# Reading a minibinder interface on FlgB

Target, the flagellar basal body rod protein FlgB from Burkholderiales: MQMIDPTTLALVGRALDVATLRQAVHAQNIANANVEGYLPSSVRFEEHLGHVRAALSDRQPVQPRDLEVLQPSVVAAALGSKVELDMEVSALARNSMHYQALVKVLDREMSLMSLAVSDGKR

Starting design, an 81-residue minibinder: SIKEIIEEFNNLHEAFVKAVSSGDIDGLEETIEIAEEILEEIEEVMEETDDEEILEIFEILYSAVEGLLKSDKAILEAMQQ

Co-folded model of the target and the binder:
């Protein structure tokens, strides 16, 4: 019996990697908020993540092509832009919520696996 | 257990965001220590199993905590400049 859907695990891992990249970018913006001329960056991924999260919420099978669209890129803001610290901290907080939602999927997968194994041993 | 590690992970994230938002240097130092402890716990669990699916799950969690640790240190360093 298959304990974990390999496509779901790969998707969650990719989504967590993107969340980690977003966290790093916002952390770097925050760290450089007082540096003259620093242009903040952002991750172009939220459009793709929304599509994937909708599929996961509907409990529909994740297609292999959904994994391929999880290709984040880092883009700098337009010249003249500056770090807006409250916006960066807010983005960090929203990103933390994505982490929590994604690790709940991992918890659920592990609980299902643990239940199947533990019944025979205890 | 993964439930305990996930709870610690969520608490770490909440503490990290709070420390960043308030500029709390001591809070950032504390979350660095917590992140390092969580990494050790994950390593211990990974050493106790050879199940490929369980290892993959913990590798994913490890990468996420490691990323937070790096971000934590970067912000702490900037605040101390």
């Amino acid at each position: 019996m298959q304990m974990i859907d390999p496509t779901t695990l790969a998707l969650v891992g990719r989504a967590l990697d993107v969340a980690t990249l977003r966290q790093a970018v916002h952390a770097q913006n925050i760290a450089n908020a007082n540096v003259e001329g620093y242009l903040p960056s952002s991750v172009r991924f939220e459009e793709h993540l929304g599509h994937v999260r909708a599929a996961l919420s509907d409990r529909q099978p994740v297609q292999p092509r959904d994994l391929e669209v999880l290709q984040p890129s880092v883009v700098a803001a337009a010249l003249g832009s500056k770090v807006e610290l409250d916006m960066e901290v807010s983005a960090l907080a929203r990103n933390s919520m994505h982490y929590q939602a994604l690790v709940k999927v991992l918890d659920r997968e592990m609980s299902l696996m643990s239940l199947a194994v533990s019944d025979g041993k205890r | 257990s993964i439930k305990e590690i996930i709870e610690e992970f969520n608490n770490l994230h909440e503490a990290f965001v709070k420390a960043v938002s308030s500029g709390d240097i001591d809070g950032l130092e504390e979350t660095i220590e917590i992140a390092e402890e969580i990494l050790e716990e994950i390593e211990e669990v990974m050493e106790e199993t050879d199940d490929e699916e369980i290892l993959e799950i913990f590798e994913i969690l490890y990468s996420a905590v490691e990323g937070l640790l790096k971000s934590d240190k970067a912000i702490l360093e900037a605040m101390q400049q």

The site is mostly helical. It includes hydrophobic target residues such as L9, L16, L92, Y99, V103 and M110, the polar Q23, Q100 and D107, and a loop bearing M3 and I4. The binder meets it with its first and third helices.

All structures and changes in binding described here come from computation, not experiment. Each candidate is made from the running best, initially the starting design, and compared with it.

## 1. F9L, F16E, L68Y and A78P

With these four substitutions, would the binder hold the target more firmly?

No, it is predicted to hold far less firmly. Originally, binder F9 rests against target Y99 and V103, F16 against target L92, L68 against target Q23 and A78 against target A31. The variant cannot be placed reliably, so its contacts are unknown. A charge beside leucine or a proline within a helix could each be costly, but neither is tested alone.

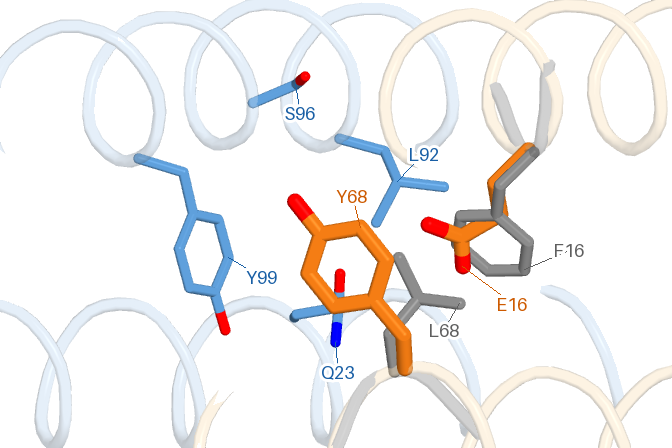
F16E and L68Y are overlaid on the earlier pose near target Q23, L92, S96 and Y99, with old side chains gray, new ones orange and target residues blue. Dashes in these pictures mark polar contacts in a single prediction; some don't hold up in repeat predictions, and the text doesn't count them.

## 2. F16M

Is F16M worth synthesizing if the goal is tighter predicted binding?

No, it is predicted to bind worse. In the first helix, phenylalanine lies against target L92, whereas methionine only grazes target Q23. Binder I60 gains contact with target L106, but a flexible chain seems a poor replacement for the broad, rigid ring.

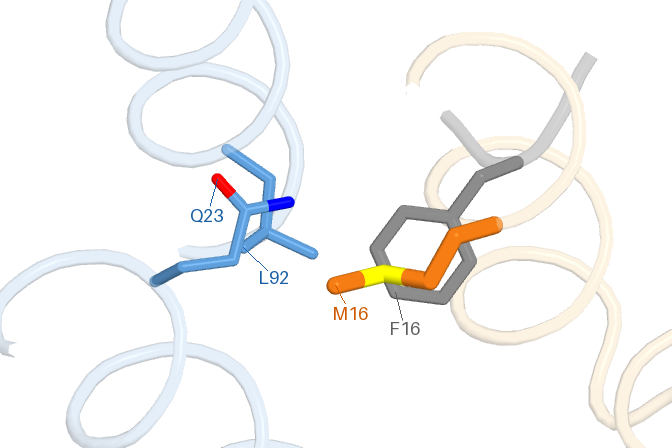
F16M is shown with target Q23 and L92.

## 3. E14Q

Does E14Q give the target a stronger partner?

No, the prediction is an equivalent one. This first-helix glutamate hardly reaches target Q100, while glutamine hydrogen-bonds to it, and binder S71 gains a hydrogen bond to target Q23. Meanwhile, binder V20 loses target I30 and binder I60 loses target L9, so the gains and losses may cancel.

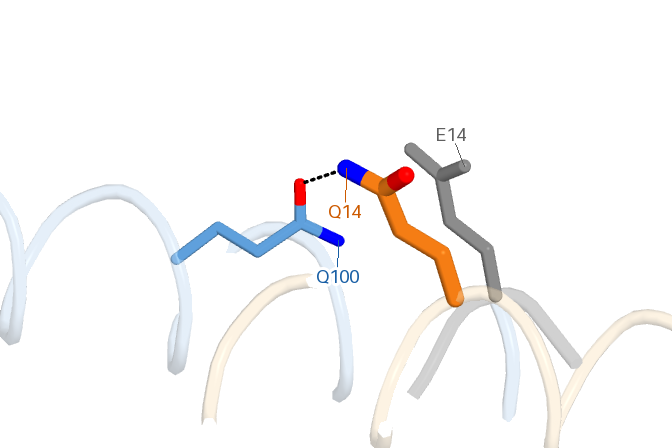
E14Q is shown with target Q100.

## 4. E53N

Does E53N compromise binding relative to the running best?

No, predicted binding roughly matches it. Glutamate in the third helix touches target M3 and I4, and the shorter asparagine keeps only I4. The salt bridge from binder K3 to target D107 also disappears, as does binder A64's contact with target Y99. Position 53 apparently does not need its charge.

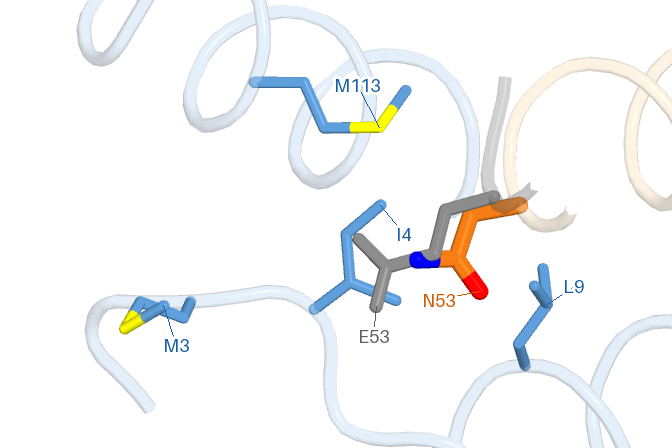
E53N is shown with target M3, I4, L9 and M113.

## 5. S71A

Would S71A tighten the binder's hold?

No, the modelled hold is looser. Both serine and alanine sit against target Q23 from the third helix, and binder I60 gains target L106, so the contacts do not explain the decline. One possibility is that the serine hydroxyl suits the neighboring glutamine amide better than a bare methyl does.

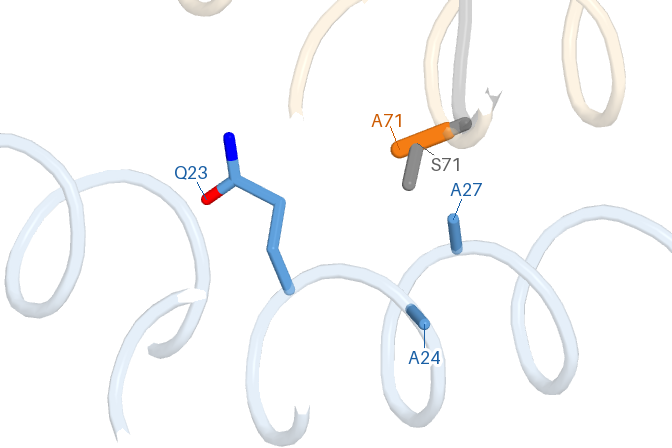
S71A is shown with target Q23, A24 and A27.

## 6. L68G

Is L68G worth making if the goal is higher predicted affinity?

No, it is expected to bind worse. Leucine in the third helix leans on target Q23, while glycine merely brushes target T20 and Q23. Binder A64 also loses target Y99. New contacts from binder H13 to target Q23 and binder S21 to target V89 do not compensate. Glycine probably leaves a gap and makes the helix less stable.

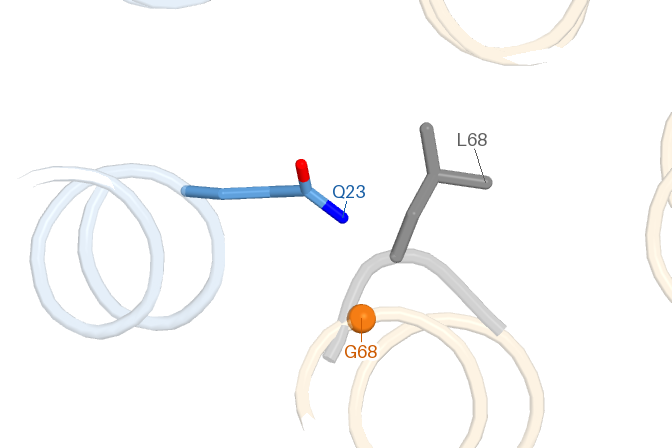
L68G is shown with target Q23.

## 7. E53M

Does the target find a stronger partner in E53M?

No, the computed strength is about the same. Methionine keeps glutamate's contact with target I4 and trades target M3 for L9 and M113. Since neither asparagine nor methionine changes the outcome, this position beside the target's loop appears tolerant.

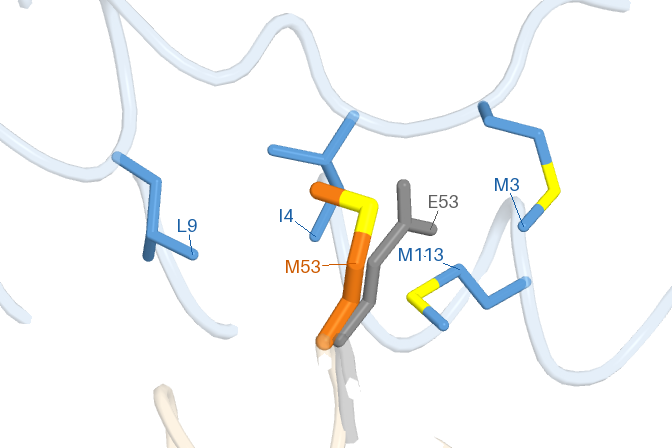
E53M is shown with target M3, I4, L9 and M113.

## 8. V17M

Does V17M weaken predicted binding?

Yes, it does. Valine in the first helix touches target A93, and methionine extends to target L92 as well. Binder H13 gains target S96, but binder F16 loses L92. The longer chain may therefore crowd out a useful neighbor.

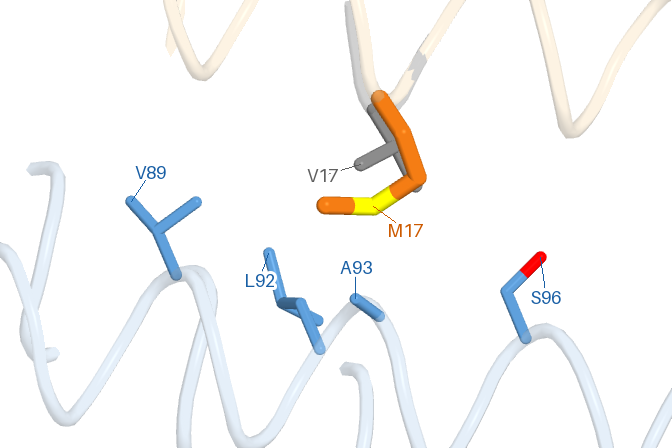
V17M is shown with target V89, L92, A93 and S96.

## 9. S71G

With S71G, would the binder grip more firmly?

No, less firmly in the prediction. Glycine gives up serine's contact with target Q23 and scarcely meets target A27. Elsewhere, binder H13 and E14 gain hydrogen bonds to target Q23 and Q100 respectively, and binder I75 reaches target A31. As with alanine, losing the polar side chain may matter, and glycine adds backbone flexibility.

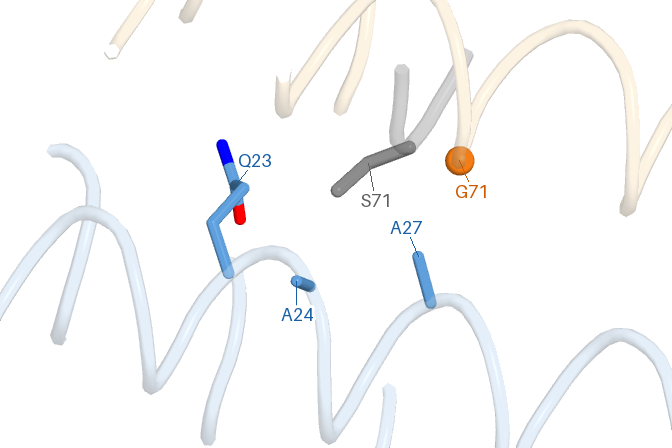
S71G is shown with target Q23, A24 and A27.

## 10. I75L

Going by its predicted affinity, is I75L a good one to synthesize?

No, its computed affinity is lower. Isoleucine, late in the third helix, contacts target A27, and leucine contacts both A27 and A31. The contacts offer no explanation, though isoleucine's branching close to the backbone may fit this surface better.

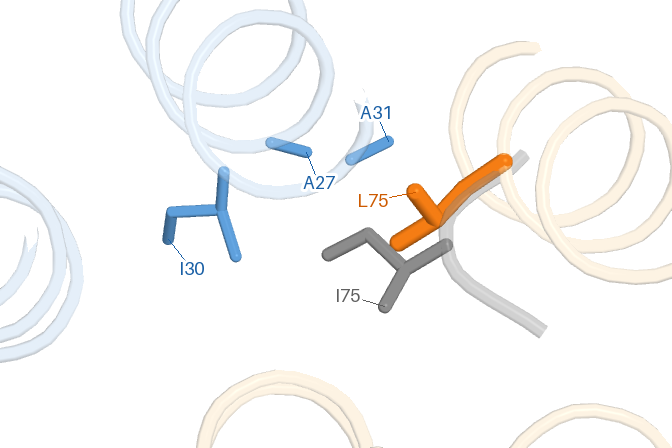
I75L is shown with target A27, I30 and A31.

## 11. I60V

Does I60V make a stronger partner than the running best?

No, a comparable one is predicted. From the third helix, isoleucine covers target L9, G13 and L16. Valine, one carbon smaller, keeps G13 and L16, while binder S71 gains a hydrogen bond to target Q23. The remaining hydrophobic contact seems sufficient.

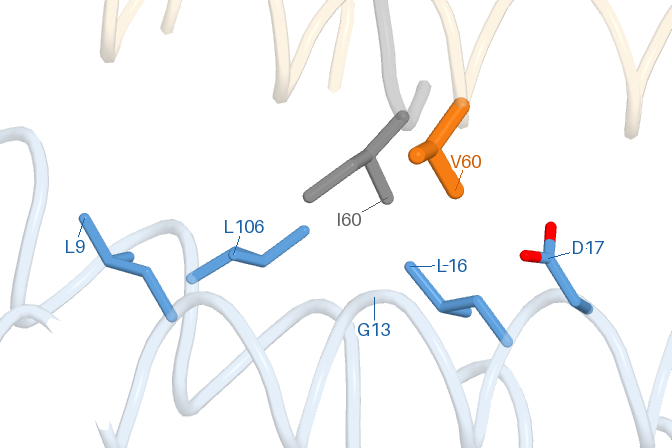
I60V is shown with target L9, G13, L16, D17 and L106.

## 12. I6H

Does I6H come at a cost to binding?

No, modelled binding is about level. Isoleucine in the first helix lies against target V103 and D107. Histidine keeps both, reaches target K104 and hydrogen-bonds to D107. That bond may only repay the cost of removing water from a polar ring.

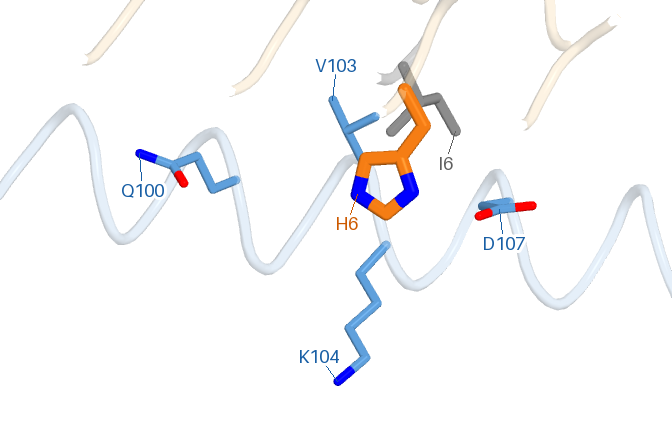
I6H is shown with target Q100, V103, K104 and D107.

## 13. I2D, F9Y, V20M and I60F

Would this combination hold the target more firmly?

No, the predicted hold is far weaker. Beforehand, binder I2 meets target M110, F9 meets target Y99 and V103, V20 meets target I30 and L92, and I60 meets target L9, G13 and L16. No dependable arrangement emerges for the variant. Added charge or bulk could disrupt these hydrophobic contacts, but no single substitution can be blamed.

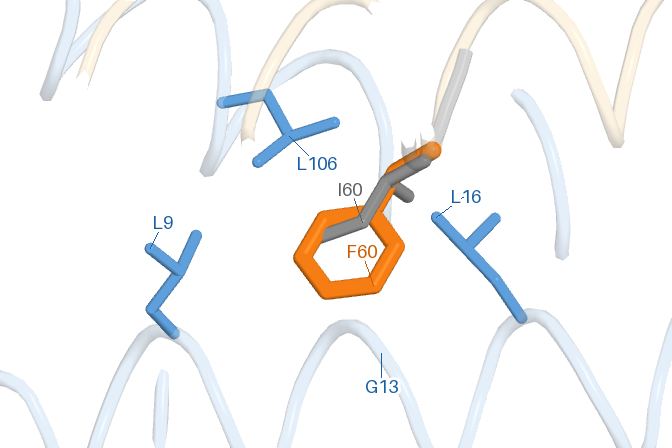
I60F is shown with target L9, G13, L16 and L106.

## 14. H13Q

Is H13Q worth synthesizing in pursuit of tighter predicted binding?

Yes, it is predicted to bind better, and it becomes the running best. Histidine in the first helix rests against target Y99. Glutamine keeps that contact and hydrogen-bonds to target Q23 and S96, while binder K3 settles against target D107. A flexible amide that both donates and accepts hydrogen bonds plausibly suits this polar patch better than a ring.

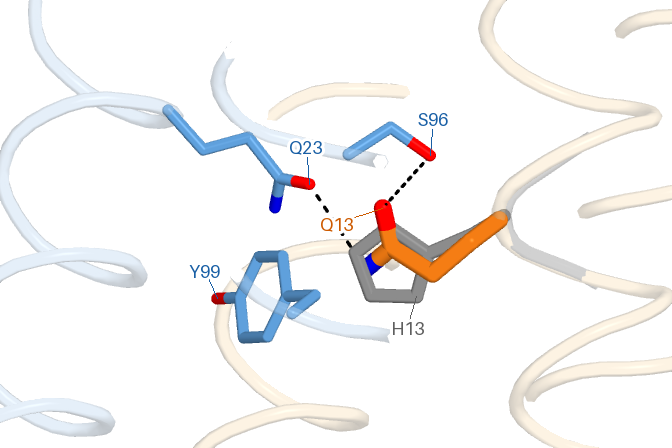
H13Q is shown with target Q23, S96 and Y99.

## 15. I60M

Does I60M offer the target a stronger partner?

Yes, a stronger one is predicted, and it joins H13Q in the running best. In the H13Q design, isoleucine touches target G13 and L16. Methionine also reaches target L9, although binder K3 loses its packing with target D107. The long, unbranched chain probably lies well across the space left by the target's glycine.

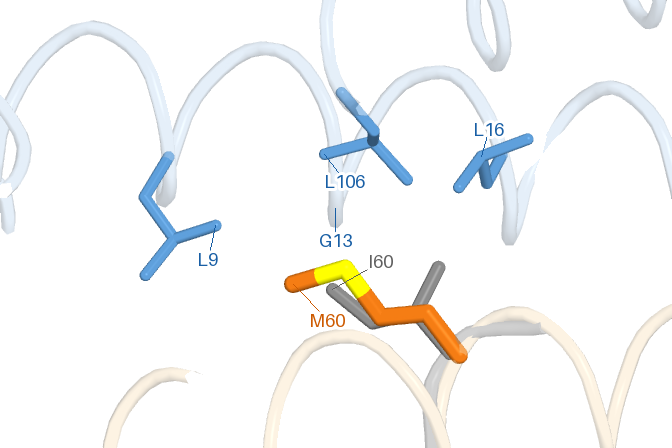
I60M is shown with target L9, G13, L16 and L106.

## 16. K3H, D51S, A64I and S71N

Do these substitutions compromise binding?

No, predicted binding improves, and all four enter the running best. Binder H3 replaces lysine's salt bridge to target D107 with a hydrogen bond. In a binder loop, S51 skims target M113, where aspartate had no lasting contact. In the third helix, I64 keeps alanine's contact with target Y99 and adds target L16. Binder N71 hydrogen-bonds to target Q23 and sits against A27, both of which serine only grazes in the preceding design.

Elsewhere, binder V17 gains target L92 and binder E53 gains target M113, while binder Q13 loses its bond to target S96 and binder L61 loses target V103. Fuller packing at 64 and a polar partner at 71 are plausible causes, but neither is isolated.

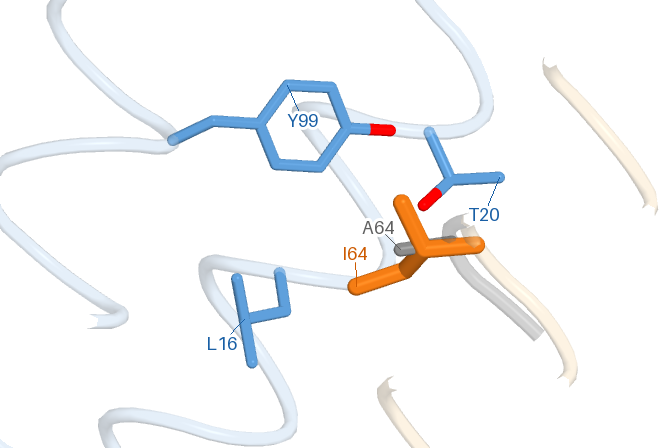
A64I is shown with target L16, T20 and Y99.

## 17. L68I

With L68I, would the hold be firmer?

No, the computed hold is weaker. Leucine now only brushes target Q23, whereas isoleucine meets target Y99. Binder F16 and V20 gain target A27, and binder N71 bonds to the backbone of target T20. However, N71 loses A27, binder E53 loses target I4 and binder I75 loses target I30. The altered branching may shift how the whole helix sits.

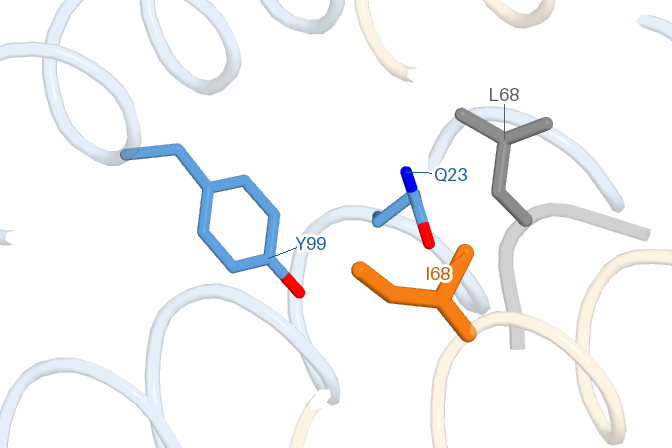
L68I is shown with target Q23 and Y99.

## 18. F16L, E53H, E56F and M60K

Is this variant worth making for a gain in predicted affinity?

No, it is expected to bind less well. Binder L16 scarcely reaches target Q23, which F16 now lies against. Binder H53 trades target I4 for L9 while keeping M113, and F56 retains glutamate's contact with target L9. Binder K60 keeps target G13 and forms a salt bridge with target D17, but loses L9. Although binder L68 moves against target Q23, binder Q13 and N71 both lose their hydrogen bonds to it. These losses may explain the result, but the substitutions cannot be judged separately.

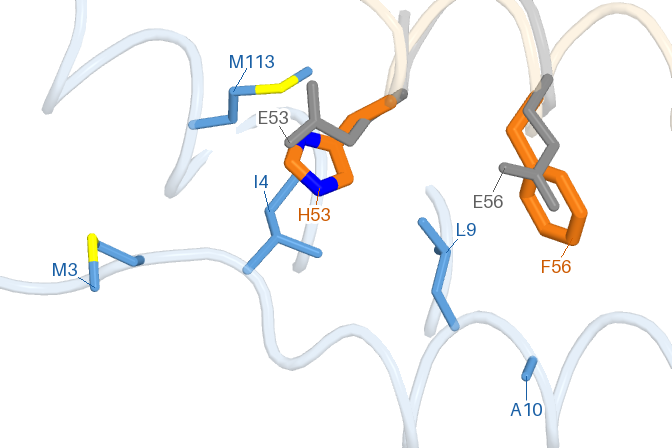
E53H and E56F are shown with target M3, I4, L9, A10 and M113.

## The best design

Candidate 16 is the best overall, carrying K3H, H13Q, D51S, I60M, A64I and S71N. It has a confidently modelled interface and is predicted to bind far better than the starting design.

Its sequence: SIHEIIEEFNNLQEAFVKAVSSGDIDGLEETIEIAEEILEEIEEVMEETDSEEILEIFEMLYSIVEGLLKNDKAILEAMQQ

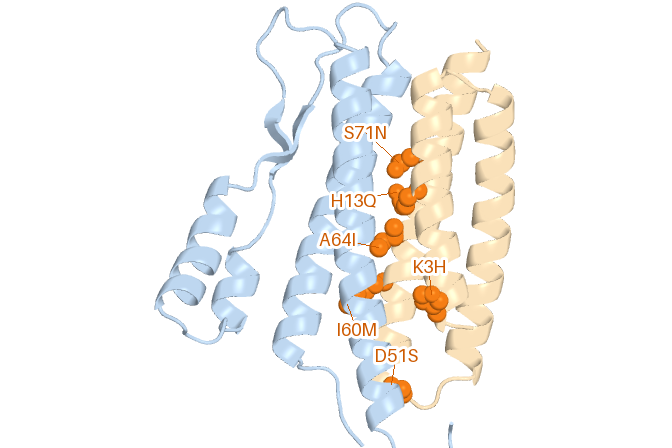
The final complex is shown with the target pale blue, the binder pale orange and side chains that differ from the start as orange spheres.

## What FlgB wants from a binder

The predictions favor broad hydrophobic coverage. Binder I2, I54, I57 and F58 gather around target M110, I6 and F9 meet target V103, and V17 and V20 meet target L92. Methionine at binder position 60 is favored over target L9 and G13. Isoleucine at 64 spans target L16 and Y99, though it is tested only in combination.

Target Q23 appears to want polar partners. Glutamine at binder position 13 helps by itself, and asparagine at 71 belongs to the best combination. Binder H3 and E14 supply further hydrogen bonds, to target D107 and Q100 respectively. Position 53 accepts varied side chains.

The predictions favor keeping binder F16, V17, L68 and I75. They argue against methionine at 16 or 17, glycine or isoleucine at 68, alanine or glycine at 71, and leucine at 75. An extra contact often brings no predicted gain, so each substitution is best judged together with its effect on the rest of the interface.